The binder covered a largely helical surface of a cytochrome c from Pseudomonadota. Two helical stretches of the target formed most of this surface, presenting small and nonpolar side chains bordered by lysines and arginines, with further arginines on nearby loops. Nothing described here was measured: all structures and effects are computed predictions.

Target sequence: MIISSDSFRYTIIILFFVTLFSSLKTSYANEPEKIISYRKVLMKVTASHISAIASISRSDISYTSHVSTHANAIAEIARIMPDTFPEGTFIGKTRAKEAIWSDWEKFLQMASDLEQAATELAEKSNSSLKVDLSAGLSAIGATCSNCHKLYRKPAR

Starting binder, a 66-residue minibinder: LKELFNEAFDKVLDMGVDDDKMDFMDILFEAQQIIKKSKDKKDLKKAKKSLEYILEFVDENPSSSE

Structure prediction before any mutation:
Amino acid sequence: MIISSDSFRYTIIILFFVTLFSSLKTSYANEPEKIISYRKVLMKVTASHISAIASISRSDISYTSHVSTHANAIAEIARIMPDTFPEGTFIGKTRAKEAIWSDWEKFLQMASDLEQAATELAEKSNSSLKVDLSAGLSAIGATCSNCHKLYRKPAR
Amino acid sequence: LKELFNEAFDKVLDMGVDDDKMDFMDILFEAQQIIKKSKDKKDLKKAKKSLEYILEFVDENPSSSE
């Protein structure tokens, strides 16, 4: 067995760099499960805004001026929602289908459709004396359910 | 069918925002599209069954009914 002082030092240095490199790689990556958790919260926030618009519309209460606030919030969430779908976030406790990433352009288009539907309701709510809140809500809801039909696993 | 939809929608609206409410909201908006646009009796039957399931779920799981 031949042991050299320089050979031993190189071995330790190489092991140190390999360990450090592995550490650095891990440090720069977001954990997919934490991204998935945030994504689920974002969906609940969106659903809450939709529910608020539905409550105003179906109860015929004197808060029609609040609709644009909720609709603008939905539009802004729709704009950032694709950021929460980086590659690899179909692993773990998620209902997201892998098809999202094979159909990424279509997925982006459906997020844009939600943004457009929500922006349109917000603009009509601000600029018009009369706006059909039920039709605007239906358009927003349709974009949500159509996307989920294609890209979300059933609850079971 | 329209009356069934309105009853189901109002019941779901009273639910707390959780996974069940969010799933039911998707079912409601899909059923609304079917009611507005479809002439297919199979589609209308599926929508009716979905709405009846929601109402049955809500009756068996009343939230804040006390």
């Amino acid at each position: 067995m031949i042991i050299s002082s320089d050979s031993f030092r190189y071995t330790i240095i190489i092991l140190f760099f390999v360990t450090l490199f592995s550490s650095l790689k891990t440090s720069y990556a977001n954990e997919p499960e934490k991204i998935i958790s945030y994504r689920k919260v974002l969906m609940k926030v969106t659903a809450s805004h939709i529910s608020a618009i539905a409550s105003i519309s179906r109860s015929d209460i004197s808060y029609t001026s609040h609709v644009s606030t909720h609709a603008n919030a939905i539009a802004e969430i729709a704009r950032i929602m694709p950021d929460t779908f980086p590659e690899g976030t179909f692993i773990g406790k998620t209902r997201a289908k892998e098809a999202i990433w094979s159909d990424w352009e279509k997925f982006l288009q459906m997020a844009s459709d939600l943004e457009q539907a929500a922006t349109e309701l917000a603009e009509k709510s601000n600029s018009s004396l009369k706006v059909d809140l039920s039709a605007g809500l239906s358009a927003i809801g349709a974009t949500c359910s159509n996307c989920h039909k294609l890209y979300r696993k059933p609850a079971r | 069918l329209k009356e069934l939809f309105n009853e189901a929608f109002d019941k779901v609206l009273d639910m707390g925002v959780d996974d069940d409410k969010m799933d039911f909201m998707d079912i409601l908006f899909e059923a609304q599209q079917i009611i507005k646009k479809s002439k297919d009796k199979k589609d209308l039957k599926k929508a009716k069954k979905s709405l009846e399931y929601i109402l049955e779920f809500v009756d068996e799981n009343p939230s804040s009914s006390e």

At the start, the binder's first helix lay against target S51, A54, S55 and R58. Its second helix ran from target M43, K44 and A47 across I50 to the stretch between L137 and R152. Each variant combined several changes to the binder and was compared with the best design so far. Changes were carried forward only where stated.

## Variant 1

With F9N/L13T/V17A/E30D, predicted affinity decreased relative to the starting design. Binder F9 had rested against target A54 and R58, whereas the small, polar N9 made no lasting contact. T13 lost target A54, A17 lost target S48, and binder N6 gave up its hydrogen bonds to target R58. Binder D30 kept the salt bridge to target K149, and D14 gained one to target R58, but these apparently did not offset the reduced nonpolar coverage.

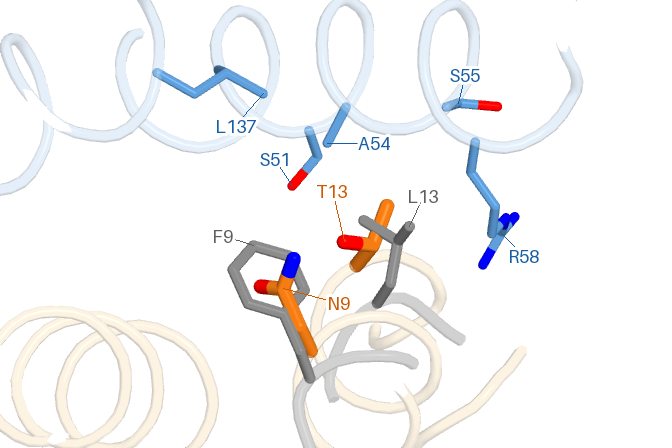
L13T and F9N near target S51, A54, S55 and R58, with old side chains gray, new ones orange and target residues blue. These views use one predicted model apiece and draw its polar contacts as dashes; the text follows the consensus of the predictions, so the two can differ.

## Variant 2

M22Q/A31S/I34V was a predicted downgrade to binding. Binder M22 had lain across target M43, K44 and A47, which the more polar Q22 only grazed. Nearby, binder K21 lost its hydrogen bond to target S51, and M25 lost target A47. Positions 31 and 34 made no steady contact before or after, although an indirect effect through the binder's second helix could not be excluded.

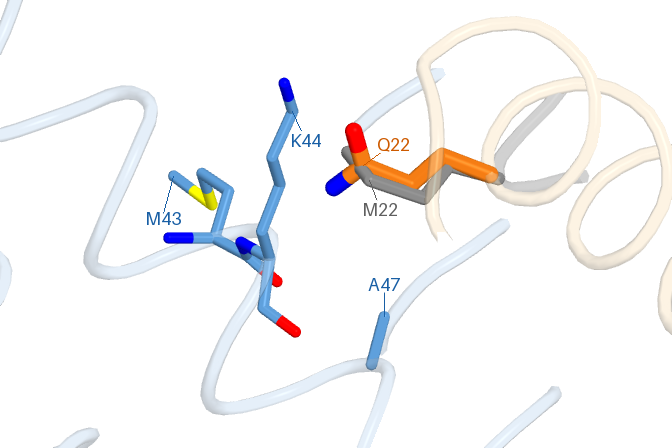
M22Q beside target M43, K44 and A47.

## Variant 3

The computed outcome of K21Y/M22E/M25Y was a loss of binding. Y21 lacked the lysine's hydrogen bond to target S51, and E22 exchanged the methionine's packing for a salt bridge to target R95. Y25 left target A47 and I50 to lean on and hydrogen-bond with S51. The result suggested that the new polar contacts, including one from binder D19 to target K44, were a poor trade for the nonpolar ones.

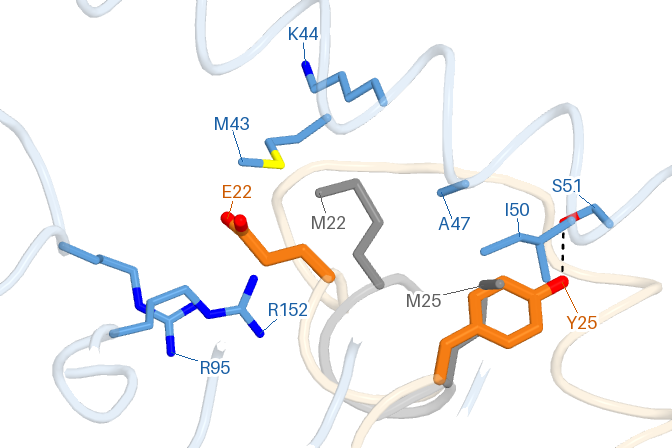
M25Y and M22E with target M43, K44, A47, I50, S51 and R95.

## Variant 4

D10M/M25R/Y53W was predicted to be strongly detrimental to binding. The variant could not be placed reliably on the target, so its contacts were unknown. D10M removed the carboxylate that had paired with target R58, and M25R put a charge where methionine had covered target A47 and I50. Either could have been costly. Binder Y53, in the third helix, had only brushed target R156.

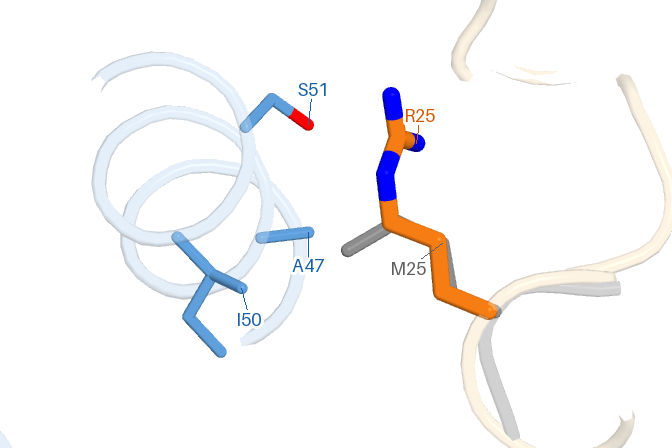
M25R near target A47, I50 and S51, with the variant laid onto the earlier design's pose.

## Variant 5

D19S/M22F/Q33W seemed to hurt predicted binding severely. No dependable binding arrangement emerged. Binder D19 had been marginal to the interface, but M22 had fitted against target M43, K44 and A47, and Q33 had touched target A142 and hydrogen-bonded to S145. Rigid aromatic rings may have been too bulky to replace these flexible side chains.

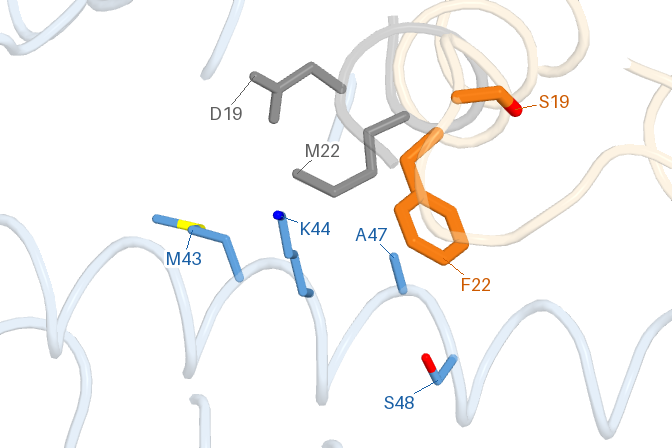
M22F and D19S near target M43, K44, A47 and S48.

## Variant 6

For D23E/M25Y/Q33G, modelled affinity declined from that of the starting design, still the best so far. E23 preserved the salt bridges to target R95 and R152. This time Y25 retained target A47 and I50 while adding packing and a hydrogen bond at S51. The visible loss was at G33, which no longer reached target A142 or S145. Glycine also tends to destabilize helices, making it a plausible cause.

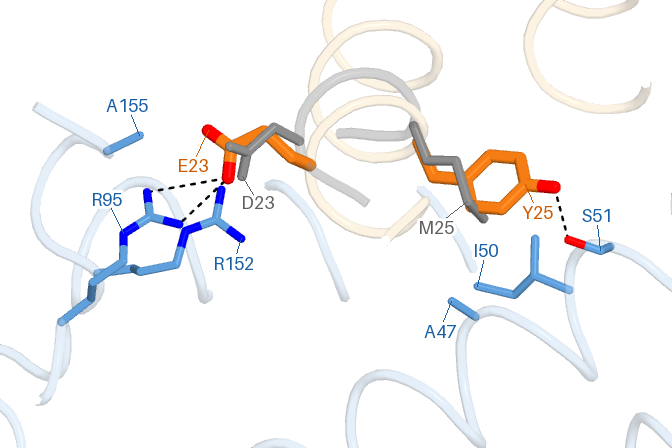
M25Y and D23E with target A47, I50, S51, R95 and R152.

## Variant 7

With F9H/D10E/F29M, predicted affinity decreased sharply. The ring of binder F29 had covered target I50, L137 and G141, whereas M29 touched G141 and S145 and left both large hydrophobic side chains. H9 lost the phenylalanine's contacts with target A54 and R58. Since E10 still paired with target R58, the two missing phenyl rings were the likelier explanation.

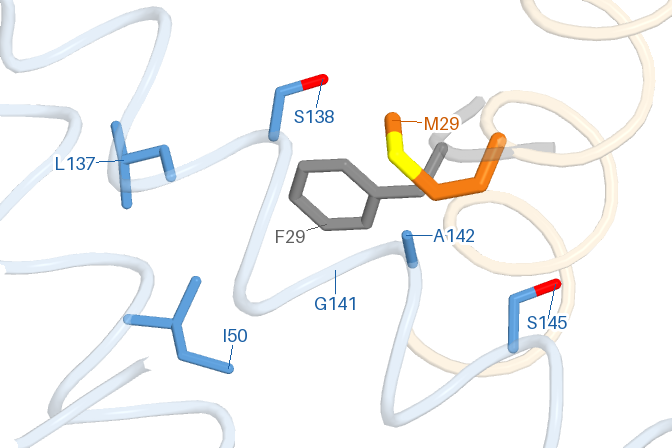
F29M among target I50, L137, G141 and S145.

## Variant 8

N6D/D19E/K21M/S65I was a predicted upgrade to binding. D6 kept the backbone hydrogen bond to target R58 and turned the side-chain hydrogen bond into a salt bridge. M21 gave up the hydrogen bond to target S51 but removed a positive charge near a basic surface. E19 only skimmed target R95, and binder I65 made no steady contact.

Better charge complementarity may have outweighed the loss of some packing by binder L13, M22 and M25, although no change was tested alone. All four were carried forward in the new best design so far.

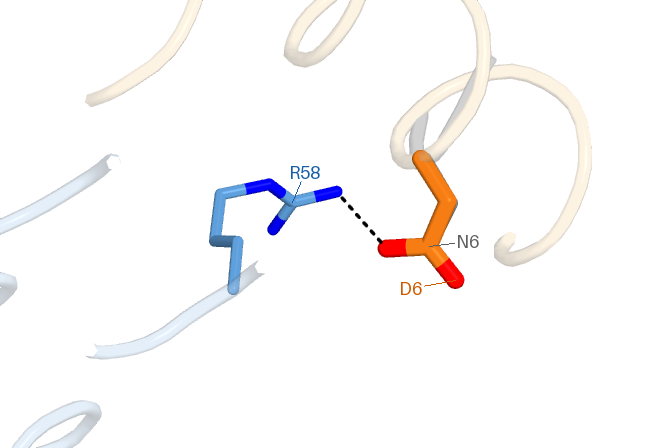
N6D beside target R58.

## Variant 9

The computed outcome of D6A/D23E/F29Y was a large loss of binding. A6 no longer engaged target R58, though binder D10 and D14 made new contacts with it. Y29 moved off target I50 and L137 to lie against S138 and G141, perhaps because its hydroxyl suited the hydrophobic patch poorly. Binder M25 also lost target I50, while E23 again kept both salt bridges.

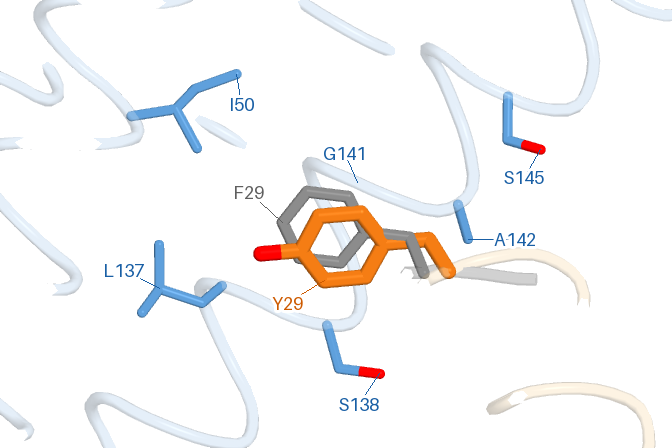
F29Y among target I50, L137, S138 and G141.

## Variant 10

D23V/F29Q/Q33T was expected to be highly detrimental to binding. The modelled complex was too uncertain to assign contacts. V23 could not replace the aspartate's salt bridges to target R95 and R152, and Q29 offered a polar amide where a ring had covered target I50 and L137. T33 shortened the side chain that had reached target A142. Valine and threonine are also relatively poor helix formers.

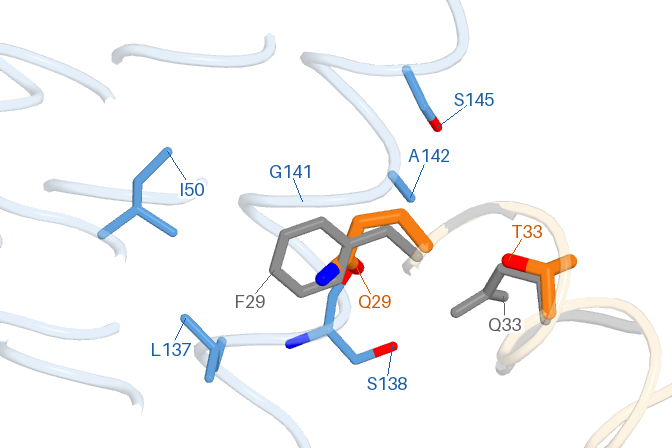
F29Q and Q33T near target I50, L137, G141 and A142, with the variant laid onto the earlier design's pose.

## Variant 11

F9H/V17L/M25G/Q32E appeared to hurt predicted binding badly. Its position on the target remained unresolved. G25 removed the side chain that had met target I50, and H9 put a more polar ring where phenylalanine had met target A54 and R58, both plausible liabilities. The effects of enlarging binder V17, beside target K44, and of charging Q32, beside target S138, could not be separated from these.

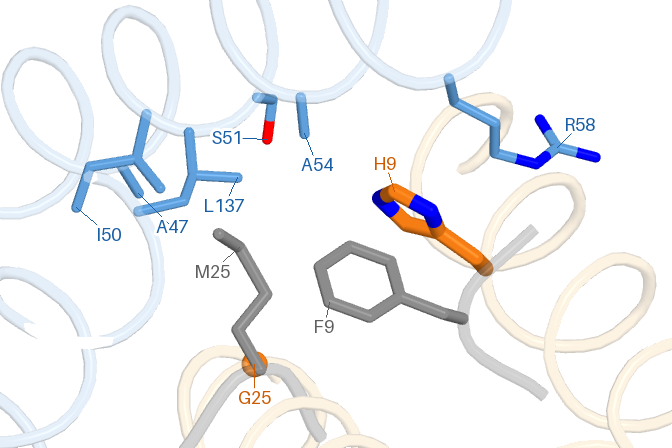
F9H and M25G near target A47, I50, A54 and R58.

## Variant 12

For D14Q/Q32E/I35M, modelled affinity improved over the best design so far. E32 hydrogen-bonded to target S138, as the glutamine had, and neither position 14 nor 35 made steady contact before or after. The contacts therefore did not explain the gain, although a carboxylate can be a stronger hydrogen-bond acceptor than an amide. Q32E was evidently not enough by itself to cause the decline in variant 11. All three changes were carried forward.

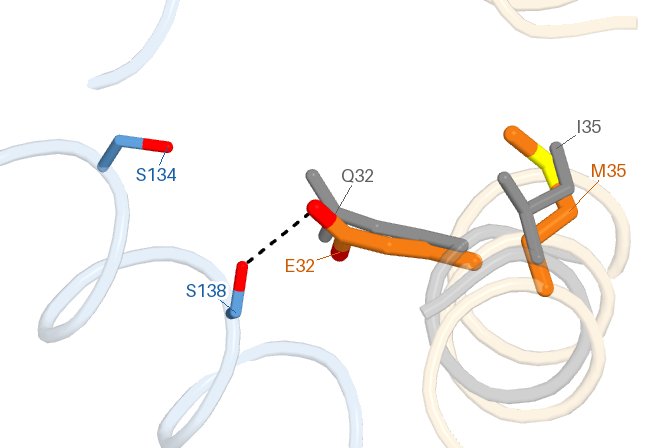
Q32E and I35M near target S134 and S138.

## Variant 13

With F9D/E19D/M25L/F29L, predicted affinity fell far below that of the best design so far. No credible docking was obtained. D9 replaced the ring over target A54 with a charge, and nearby target R58 evidently did not rescue the variant. The leucines at 25 and 29 preserved hydrophobicity but altered the shape of both side chains facing target I50. Binder E19 had been only in glancing contact with target R95.

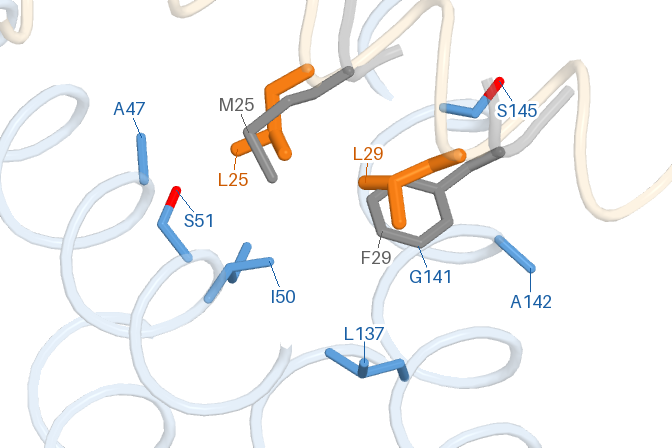
F29L and M25L near target A47, I50, L137 and G141.

## Variant 14

G16E/M22Q/K37N was essentially neutral for predicted binding and was not retained. Q22 kept the methionine's contact with target A47 but lost K44, while binder V17 gained contact with target A47. Positions 16 and 37 stayed out of steady contact. Glutamine was thus tolerated at position 22 in this setting, suggesting that the decline in variant 2 depended on its other changes or on the earlier background.

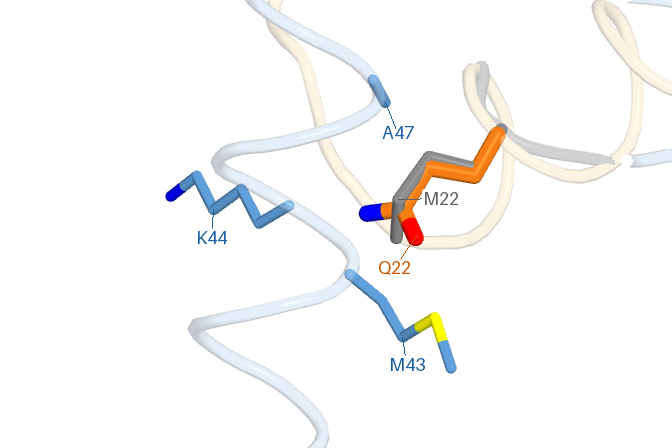
M22Q next to target M43, K44 and A47.

## Variant 15

The computed outcome of F5I/D10S/F29L/Q33V was a steep loss of binding. S10 lost the salt bridge to target R58, which position 5 merely brushed with either side chain. L29 still touched target L137 and G141 but not I50, and V33 left target A142. Binder F9 also slipped off target A54. New contacts from binder M22, M25 and E30 apparently could not compensate for this weakening along both helices.

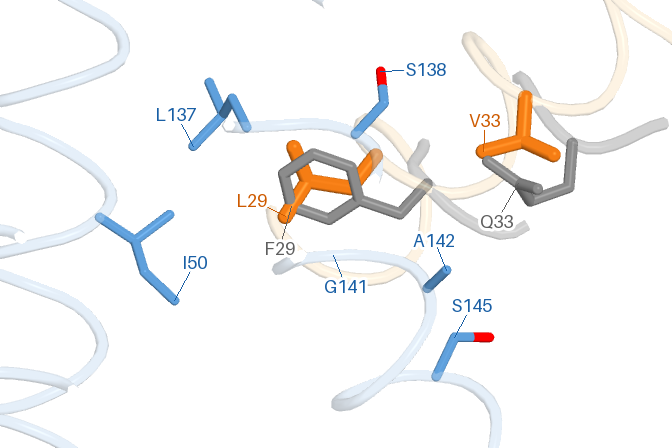
F29L and Q33V with target I50, L137, S138, G141 and A142.

## Variant 16

F9L/E19P/E30M was predicted to be very detrimental to binding. L9 kept contact with target R58 but lost A54. M30 lay against target S145 and K149, but could not form the glutamate's salt bridge to that lysine. P19 made no steady contact and may have constrained the binder's second helix. Binder D6 also lost its backbone hydrogen bond to target R58, and binder K2 came unfavorably close to that like charge.

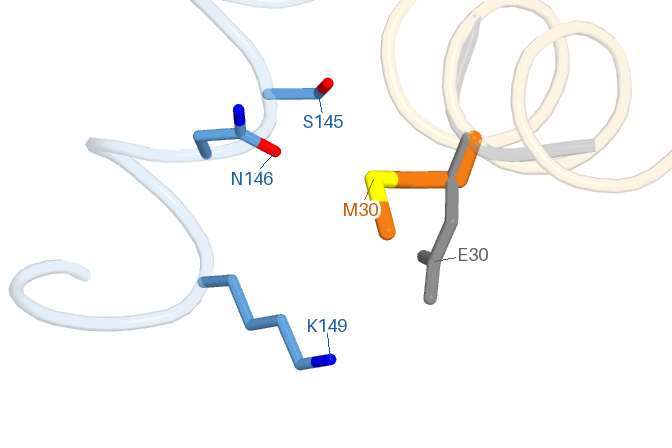
E30M beside target S145, N146 and K149.

## Variant 17

D26N/E32Y/Q33I seemed to hurt predicted binding greatly. The variant had no well-defined placement on the target. Binder D26 had contacted target S145, hydrogen-bonded to H148 and formed a salt bridge with R152, and the similarly sized but neutral asparagine could not supply that charge. Y32 added bulk beside target S138, and I33 put a branched side chain by target A142. The contribution of each remained unknown.

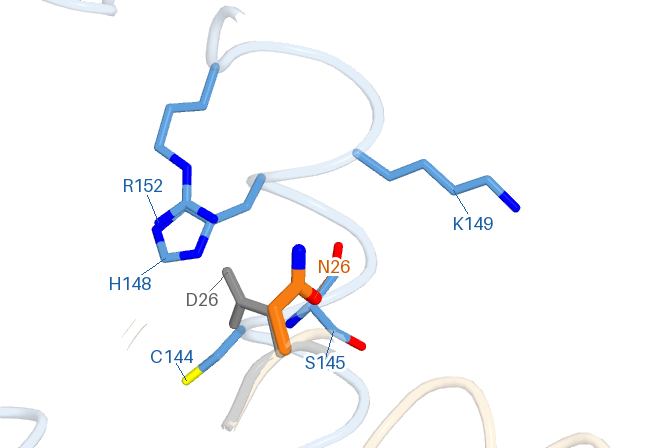
D26N near target S145, H148, K149 and R152, with the variant laid onto the earlier design's pose.

## The final design

The best design overall was variant 12, which differed from the start by N6D/D14Q/D19E/K21M/Q32E/I35M/S65I.

Final binder sequence: LKELFDEAFDKVLQMGVDEDMMDFMDILFEAEQIMKKSKDKKDLKKAKKSLEYILEFVDENPSSIE

It was predicted to bind far better than the starting design, and its interface was modelled with confidence. That interface included a backbone hydrogen bond from binder V17 to target K44 and a hydrogen bond from binder K36 to target S138.

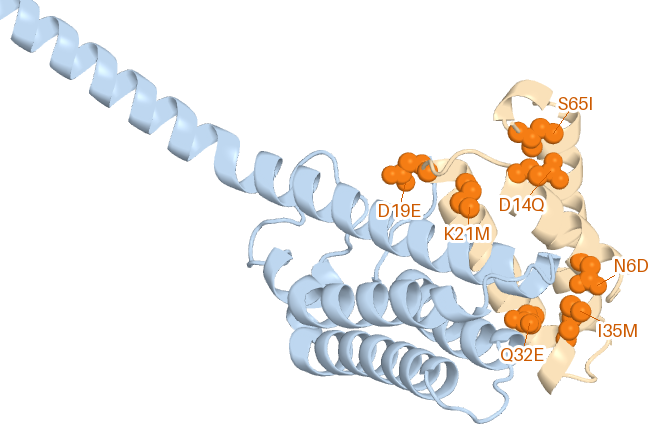
The whole final complex, with the target pale blue, the binder pale orange and side chains that differ from the start as orange spheres.

## What the target wants from a binder

The predictions favored a nonpolar center flanked by acidic side chains, although the roles of individual positions were inferred from combined changes. At the center, they favored phenylalanine at binder position 29, over target I50, L137 and G141, and at position 9, against target A54 and R58. Every variant replacing either ring fared worse, even with leucine. Binder L13, V17 and M25 completed the packing over target S51, A54, K44 and I50, while position 22 accepted methionine or, in one setting, glutamine.

Around this center, the predictions favored carboxylates at binder positions 6 and 10 for target R58, at 23 for R95 and R152, at 26 for H148 and R152, and at 30 for K149. They also favored a hydrogen-bond acceptor at 32 for target S138, and glutamine at 33 against target A142.

The changes to avoid, on these predictions, were replacing either phenylalanine, neutralizing the salt-bridging acids, and putting glycine at binder position 25 or 33. Arginine at 25, aromatic rings at 22 or 25, and bulky or branched residues at 33 also appeared only in poorer variants. New polar contacts did not rescue variants that gave up the central packing.